# Mutating a nanobody against a STAS domain-containing protein

Target, a STAS domain-containing protein from Alphaproteobacteria: MTDAIELPSVLDLVAAPGLLENFLQRRGHDLILDAGQVQRVGGQCLQVLLAAHAAWAADGHNLLLQNPSEPFIDMLALMGLSPDELTHHVSAKNGETEQ

Starting nanobody binder, numbered sequentially along the chain: QVQLQESGGGLVQPGGSLRLSCAASGFIFEDDLMYWVRQAPEKGLEWVSTINWDGSETYYKDSVKGRFTVSRDNAKNTLYLQMNSLKPEDAAQYYCARMHDDPEDYRISMYRGQGTQVTVSS

The predicted pose of the binder on its target:
């Protein structure tokens, strides 16, 4: 079964330790993030999300993001990020495409 | 109050190098995460790099990984971006940025400087 995390509506300073713990517990496995309920993203949680992208990329596992809410997209855009930059897609095999 | 001043931009040839600096004041620099972002003509804002408070963790946009290095000197309140192997697509206005999570009321604020221009042309 595919692991999944539903991101809380407020990803602020208070949420950051729990978010980090959730990622640490699921490291080494494919993971789906559901961002459909997110209303705010703070700097600490943004760093945790960037760290997760780096860790999943280093481990070679899929980190996918579903249902990004408009507030989630808008907060990322303030820093020049898109939701796709928080994901990692493992190619099945020899599937490297520059596009 | 909060001031971020970028410098070190200029004109370079493809393959060249530049080192950007960002002088910070008006806040406790060593407590905050810092970001480099850039904006090219006809494009939106683009995240480049993030560094944590002591520099032990750094993150990069995939297209600059291996070519750019972010660092900080907390004694000098200065953020740096070393840019090597520059390409035409790196030409942009570069900004250092601070996203601050207020510990009292959890308000989230973003601050950027005025930027420094990097131009890459043959």
């Amino acid at each position: 079964m595919t692991d999944a995390i539903e991101l809380p509506s407020v990803l602020d300073l208070v949420a950051a330790p729990g978010l980090l713990e959730n990622f640490l517990q699921r490291r080494g496995h494919d993971l789906i993030l559901d961002a459909g309920q997110v209303q705010r993203v703070g700097g600490q949680c943004l760093q945790v999300l960037l760290a997760a992208h780096a860790a999943w990329a280093a481990d070679g596992h899929n980190l996918l993001l579903q249902n990004p809410s408009e507030p989630f997209i808008d907060m990322l855009a303030l820093m020049g990020l898109s939701p796709d930059e928080l994901t990692h897609h493992v190619s099945a095999k020899n599937g490297e495409t520059e596009q | 109050q909060v001031q971020l001043q970028e410098s070190g931009g200029g004109l370079v040839q493809p393959g060249g190098s530049l080192r950007l600096s960002c002088a910070a004041s008006g806040f406790i620099f060593e407590d905050d995460l810092m970001y480099w972002v850039r904006q090219a003509p006809e494009k939106g804002l683009e995240w480049v790099s993030t560094i944590n408070w002591d520099g032990s963790e750094t993150y990069y946009k995939d297209s600059v990984k291996g070519r750019f290095t972010v660092s900080r000197d907390n004694a000098k309140n200065t953020l740096y971006l070393q840019m090597n192997s520059l390409k035409p697509e790196d030409a942009a206005q570069y900004y250092c940025a601070r996203m601050h999570d207020d510990p009292e009321d959890y308000r989230i604020s973003m601050y950027r400087g005025q930027g420094t221009q990097v131009t890459v042309s043959s």

Every structure and binding outcome here comes from computation rather than experiment.

## Candidate 1

Q: Binder Tyr59, in CDR2, lies against target Gln47, Leu50, Ala51 and Ala54. Does the Tyr59Ala variant lose affinity?

A: Yes, predicted affinity falls. Alanine reaches only Leu50, suggesting that this helical surface needs a large side chain to cover it.

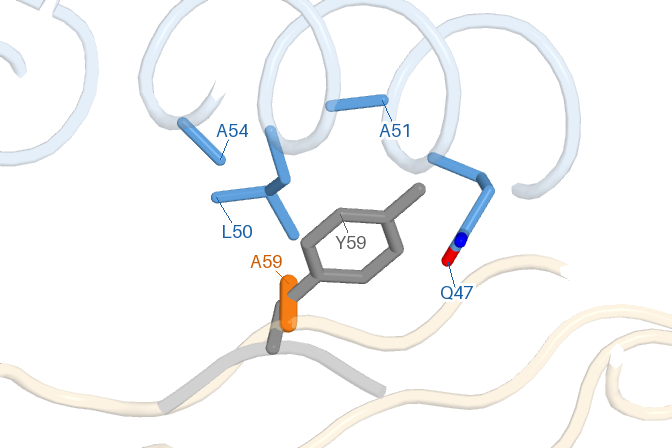
Tyr59Ala, with the old side chain gray, the new one orange, and target Gln47, Leu50, Ala51 and Ala54 blue. These views use one predicted model apiece and draw its polar contacts as dashes; the discussion ignores those that don't recur across predictions.

## Candidate 2

Q: In the binder's CDR1, Leu33 touches target Gln44 and Gln47, and Tyr35 touches Leu46 and Met79. Its CDR3 Asp101 meets target Gly42 and hydrogen-bonds to the Gly43 and Gln44 backbone. What happens to binding with Leu33Phe/Tyr35Lys/Asp101Tyr?

A: Predicted binding deteriorates sharply, and no reliable pose emerges. Placing lysine by hydrophobic residues or losing aspartate's hydrogen bonds could contribute, but the effects cannot be separated.

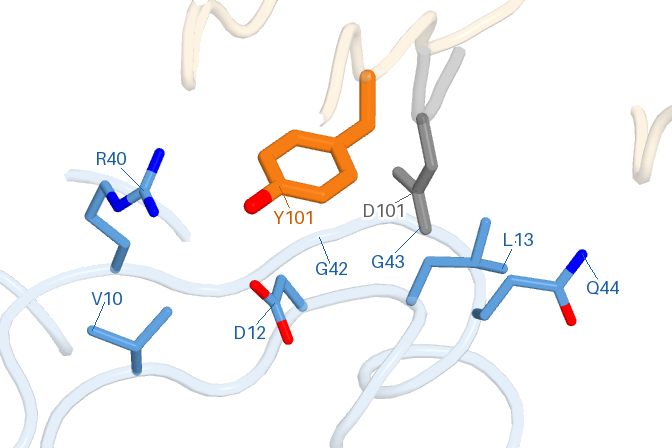
Asp101Tyr, overlaid on the earlier pose, near target Leu13, Gly42, Gly43 and Gln44.

## Candidate 3

Q: Binder Glu57, in CDR2, hydrogen-bonds to target Gln47. Would Glu57Gln bind more weakly or more strongly than the best design so far?

A: Probably neither; the predictions are roughly equal. Glutamine keeps the bond, so the charge seems dispensable. The starting design stays.

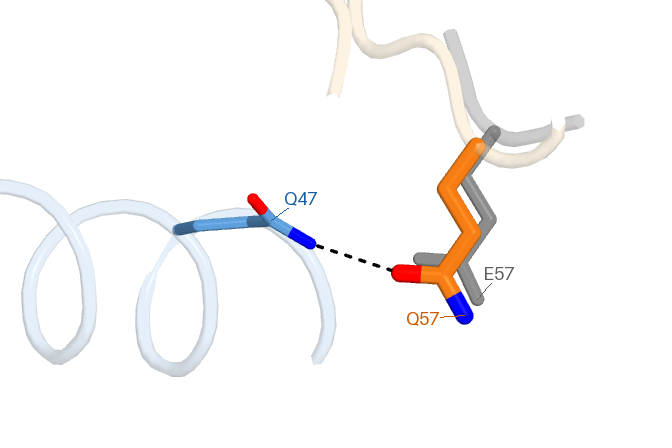
Glu57Gln beside target Gln47.

## Candidate 4

Q: Binder Met110, in CDR3, rests on target Leu78 and Met79. How does Met110Glu affect the thermodynamic favourability of binding?

A: It is predicted to go up, and the mutation is kept. Glutamate only grazes those residues, but binder Arg112 gains a hydrogen bond to the Leu78 backbone, which may outweigh the lost packing.

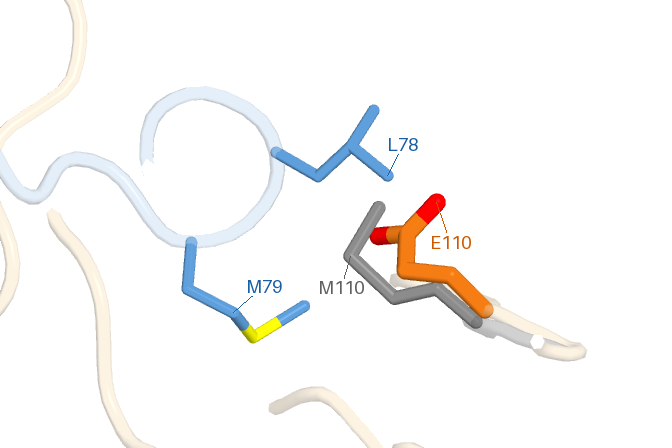
Met110Glu beside target Leu78 and Met79.

## Candidate 5

Q: In the best design so far, CDR3 Pro103 touches target Leu13. How does Pro103Met change binding?

A: It erodes predicted binding. Methionine merely brushes target Val41 and Met75, while binder Ile108 loses Val41 and Arg112 loses its bond to Leu78. Proline's rigidity may help position the loop.

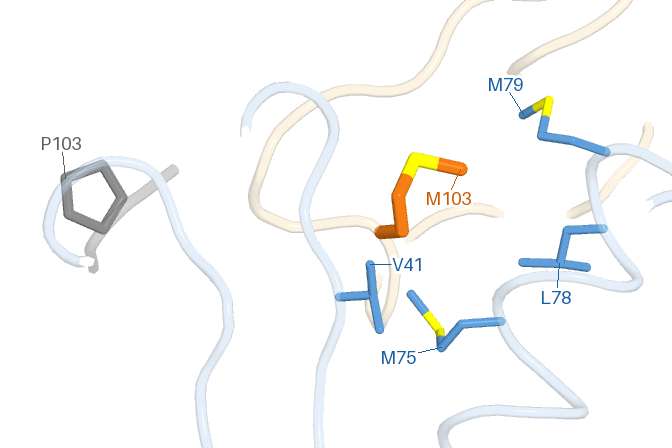
Pro103Met, with the old binder overlaid on the new pose, near target Val41, Met75, Leu78 and Met79.

## Candidate 6

Q: Binder Asp101 touches target Leu13 and Gly42 and hydrogen-bonds to the Gly43 and Gln44 backbone. Is Asp101Ser affinity-enhancing, affinity-reducing or neutral?

A: Strongly affinity-reducing in the prediction, with no dependable pose. Gly43 and Gln44 begin a helix, where backbone NH groups typically need partners, and serine may be too short to reach them.

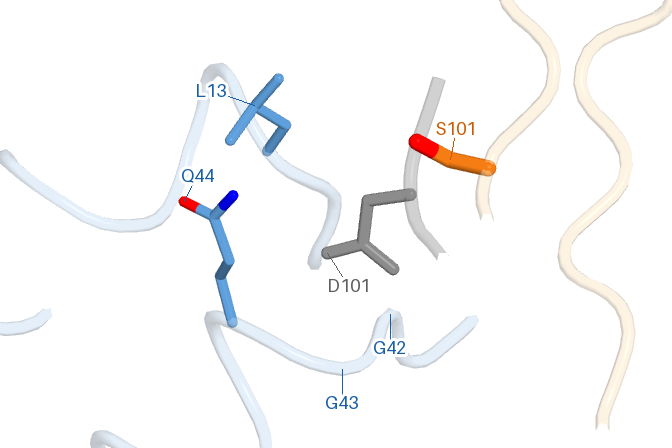
Asp101Ser, overlaid on the earlier pose, near target Leu13, Gly42, Gly43 and Gln44.

## Candidate 7

Q: Asp101Leu replaces the same binder aspartate, bonded to target Gly43 and Gln44, with a similarly shaped nonpolar residue. Does this variant lose affinity?

A: Yes, much of the predicted affinity is lost, and the binder cannot be placed with confidence. Leucine's side chain cannot hydrogen-bond, so shape alone appears insufficient.

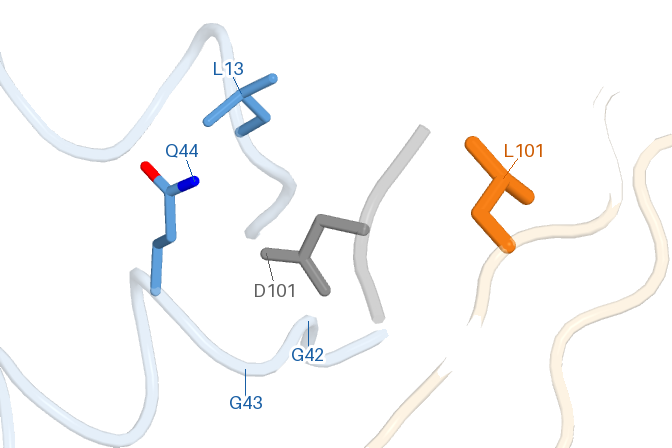
Asp101Leu, overlaid on the earlier pose, near target Leu13, Gly42, Gly43 and Gln44.

## Candidate 8

Q: Binder Pro103 sits against target Leu13. What happens to binding with Pro103Ser?

A: Modelled binding deteriorates greatly. Serine makes no lasting contact. Although binder Asp101 gains packing against target Gln44, binder Tyr106 loses its backbone hydrogen bond to Arg40, and Ile108 leaves Val41 and Gly42. A more flexible CDR3 could explain these losses.

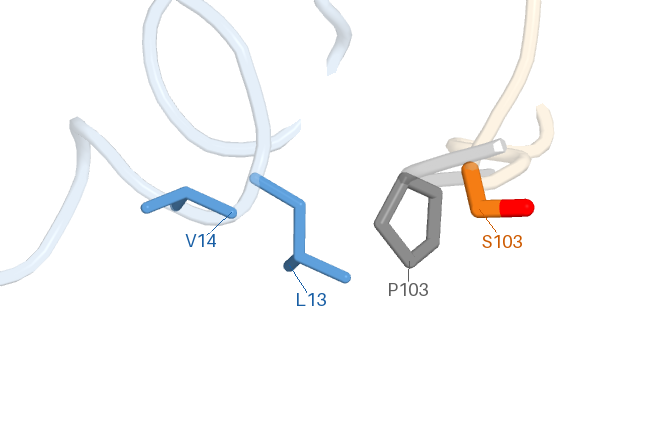
Pro103Ser near target Leu13 and Val14.

## Candidate 9

Q: Pro103Asp puts a charge where the binder's proline meets target Leu13. Would it bind more weakly or more strongly than the best design so far?

A: Far more weakly, the prediction says, and the pose is uncertain. Lost rigidity may again matter, perhaps compounded by repulsion from target Asp12.

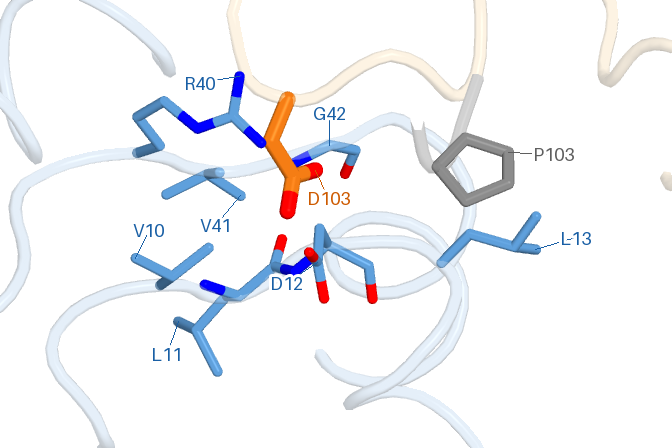
Pro103Asp, overlaid on the earlier pose, near target Asp12, Leu13, Arg40 and Val41.

## Candidate 10

Q: Binder Tyr35 contacts target Leu46 and Met79 and, in the best design so far, hydrogen-bonds to the Gly43 backbone. How does Tyr35Phe affect the thermodynamic favourability of binding?

A: Computed favourability goes up, and Tyr35Phe is carried forward with Met110Glu. The ring keeps both hydrophobic contacts without the hydrogen bond. Binder Trp53 now touches target Gln47 and binder Tyr59 hydrogen-bonds to it, although Pro103 loosens from Leu13. Burying the hydroxyl may cost more than its bond repays.

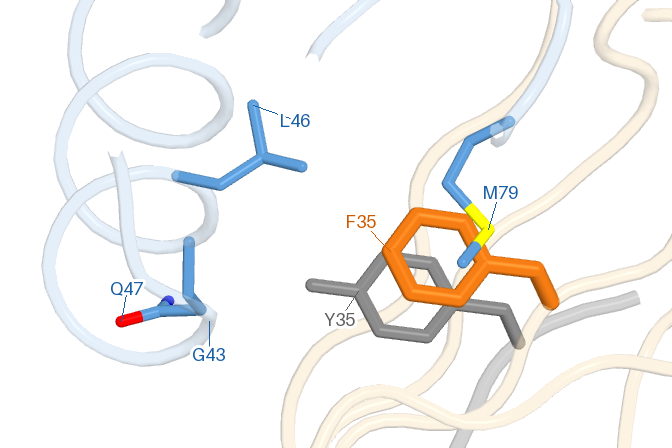
Tyr35Phe among target Gly43, Leu46, Gln47 and Met79.

## Candidate 11

Q: Binder Tyr59 now hydrogen-bonds to target Gln47 while covering Leu50, Ala51 and Ala54. Briefly, how does Tyr59Ala change binding in this setting?

A: It severely erodes predicted binding. Alanine retains only Leu50, and binder Trp53, Ala97 and Tyr106 lose contact with target Gln47, Met79 and Val14, respectively. The penalty may be larger than before because tyrosine now supplies a hydrogen bond as well as packing.

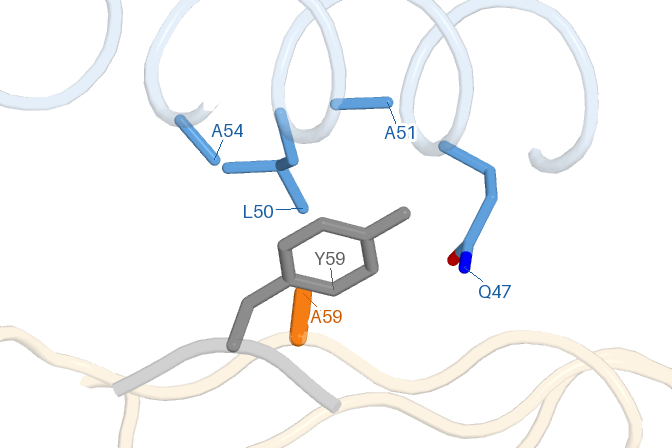
Tyr59Ala beside target Gln47, Leu50, Ala51 and Ala54.

## Candidate 12

Q: Binder Phe35 contacts target Leu46 and Met79, Pro103 grazes target Leu13, and Glu110 now rests on target Leu78 and Met79. Is Phe35Tyr/Pro103Tyr/Glu110Leu affinity-enhancing, affinity-reducing or neutral?

A: It is predicted to be strongly affinity-reducing. Tyr35 and Leu110 keep the same partners, but Tyr103 finds no stable one. Elsewhere, gains such as a hydrogen bond from binder Asp62 to target His53 accompany packing losses at binder Trp47, Trp53 and Ala97. Removing proline and restoring the hydroxyl are plausible causes, though neither is isolated here.

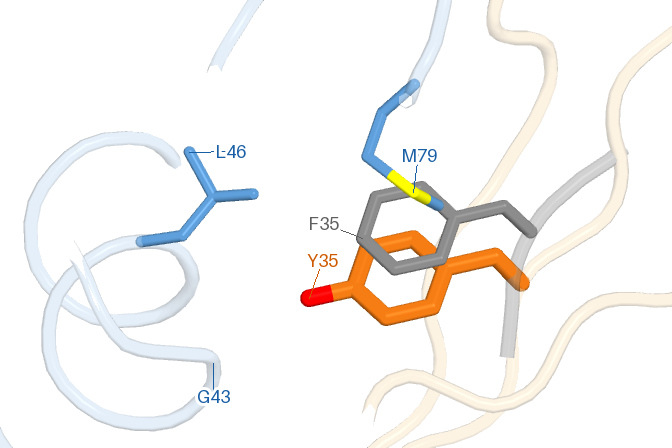
Phe35Tyr among target Gly43, Leu46 and Met79.

## Candidate 13

Q: In the binder's CDR3, Asp101 touches target Leu13, Gly42 and Gly43 and bonds to the Gly43 and Gln44 backbone. Binder Arg107 has no consistent contact, while Ile108 meets target Asp12, Val41 and Gly42. Does Asp101Asn/Arg107Ser/Ile108Ser lose affinity?

A: No, it gains predicted affinity, and all three mutations are kept. Asn101 still touches Leu13 and uses its own backbone to bond with that of Gly43 and Gln44. Neither serine engages the target steadily. Binder His100 adds a backbone bond to Gly43, and binder Leu33 and Trp53 gain packing, while Leu45 and Tyr106 lose contacts. The loop may fit the start of the helix better, but no single mutation can take the credit.

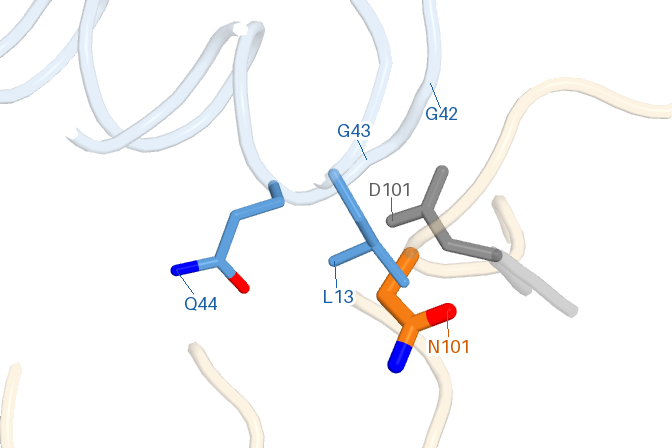
Asp101Asn near target Leu13, Gly42, Gly43 and Gln44.

## Candidate 14

Q: Binder Glu104, in CDR3, lightly touches target Arg40. What happens to binding with Glu104Val?

A: Predicted binding stays about level, and the mutation is not kept. Valine also just skims Arg40, and binder Asn101 loses its Leu13 contact. Position 104 seems too peripheral for its charge to matter much.

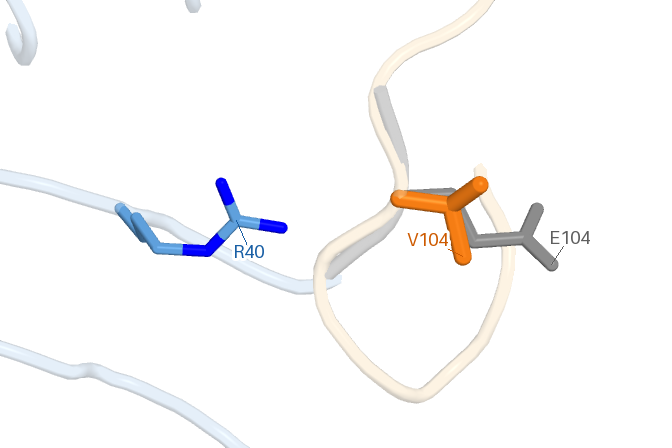
Glu104Val beside target Arg40.

## Candidate 15

Q: Binder Met99, in CDR3, nestles among target Gly42, Gly43, Leu46, Met75 and Met79. Would Met99Gln bind more weakly or more strongly than the best design so far?

A: Much weaker binding is expected. Glutamine hydrogen-bonds to the target's Val41 backbone and keeps Gly43 and Met79, but gives up Gly42, Leu46 and Met75. Binder Asp102 and Pro103 also lose interactions with target Leu13 and Arg40. A polar amide probably suits this hydrophobic pocket poorly.

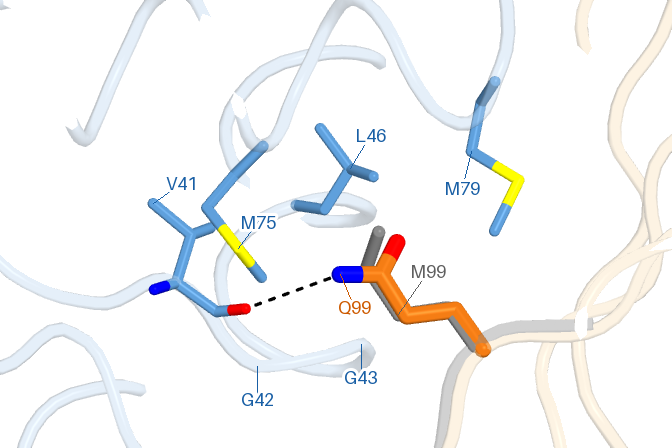
Met99Gln among target Val41, Gly42, Gly43, Leu46, Met75 and Met79.

## Candidate 16

Q: Binder Arg98, at the base of CDR3, makes glancing contact with target Met79. How does Arg98Lys affect the thermodynamic favourability of binding?

A: Computed favourability goes down steeply. Lysine has no persistent target contact. Binder Glu110 gains packing against Met79, but Leu33, Trp53 and Ala97 lose it against target Leu46, Gly43 and Met79, respectively. Arginine's own contact does not explain so large an effect; it may support the loop's shape.

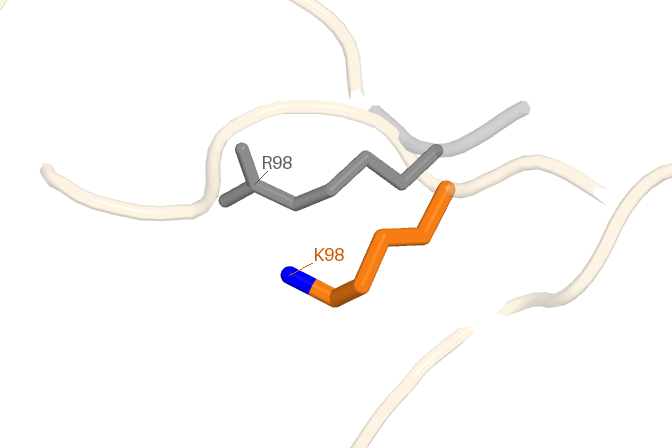
Arg98Lys, with no target residue close enough to draw.

## The resulting design

Candidate 13 is the best overall. It carries Tyr35Phe/Asp101Asn/Arg107Ser/Ile108Ser/Met110Glu and is predicted to bind far better than the start, with a confidently modelled interface.

Its sequence: QVQLQESGGGLVQPGGSLRLSCAASGFIFEDDLMFWVRQAPEKGLEWVSTINWDGSETYYKDSVKGRFTVSRDNAKNTLYLQMNSLKPEDAAQYYCARMHNDPEDYSSSEYRGQGTQVTVSS

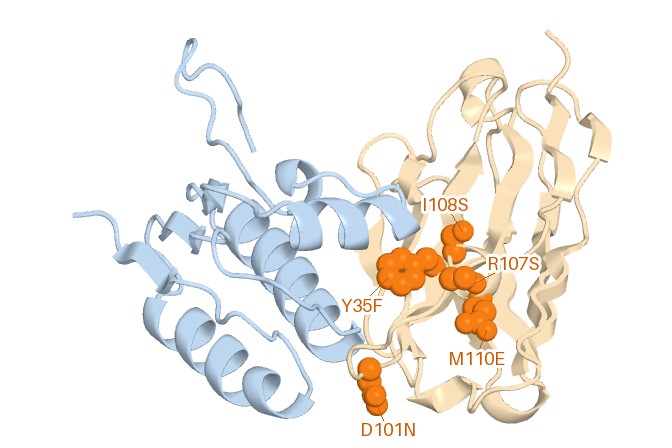
The final complex, with the target pale blue, the binder pale orange and side chains that differ from the start as orange spheres.

## What this target wants

The predictions favour hydrophobic side chains against target Leu46, Met75 and Met79: phenylalanine over tyrosine at binder position 35, and methionine over glutamine at 99. They also favour binder Tyr59, whose ring covers target Leu50 and Ala51 and which hydrogen-bonds to Gln47. The binder's framework adds a backbone bond from Trp47 to target Gly80 and a salt bridge from Lys61 to target Glu85, though neither position is tested.

At target Gly43 and Gln44, the predictions favour a CDR3 that hydrogen-bonds to the backbone. Aspartate serves at binder position 101, as does asparagine alongside Ser107 and Ser108. Pro103 and Arg98 are preferred, perhaps for shaping the loop, and glutamate is preferred to methionine at 110. Positions 57 and 104 tolerate the mutations tried.

The predictions argue against trimming binder Tyr59 to alanine, making position 99 polar, putting serine or leucine at 101, replacing Pro103, or treating lysine as interchangeable with Arg98.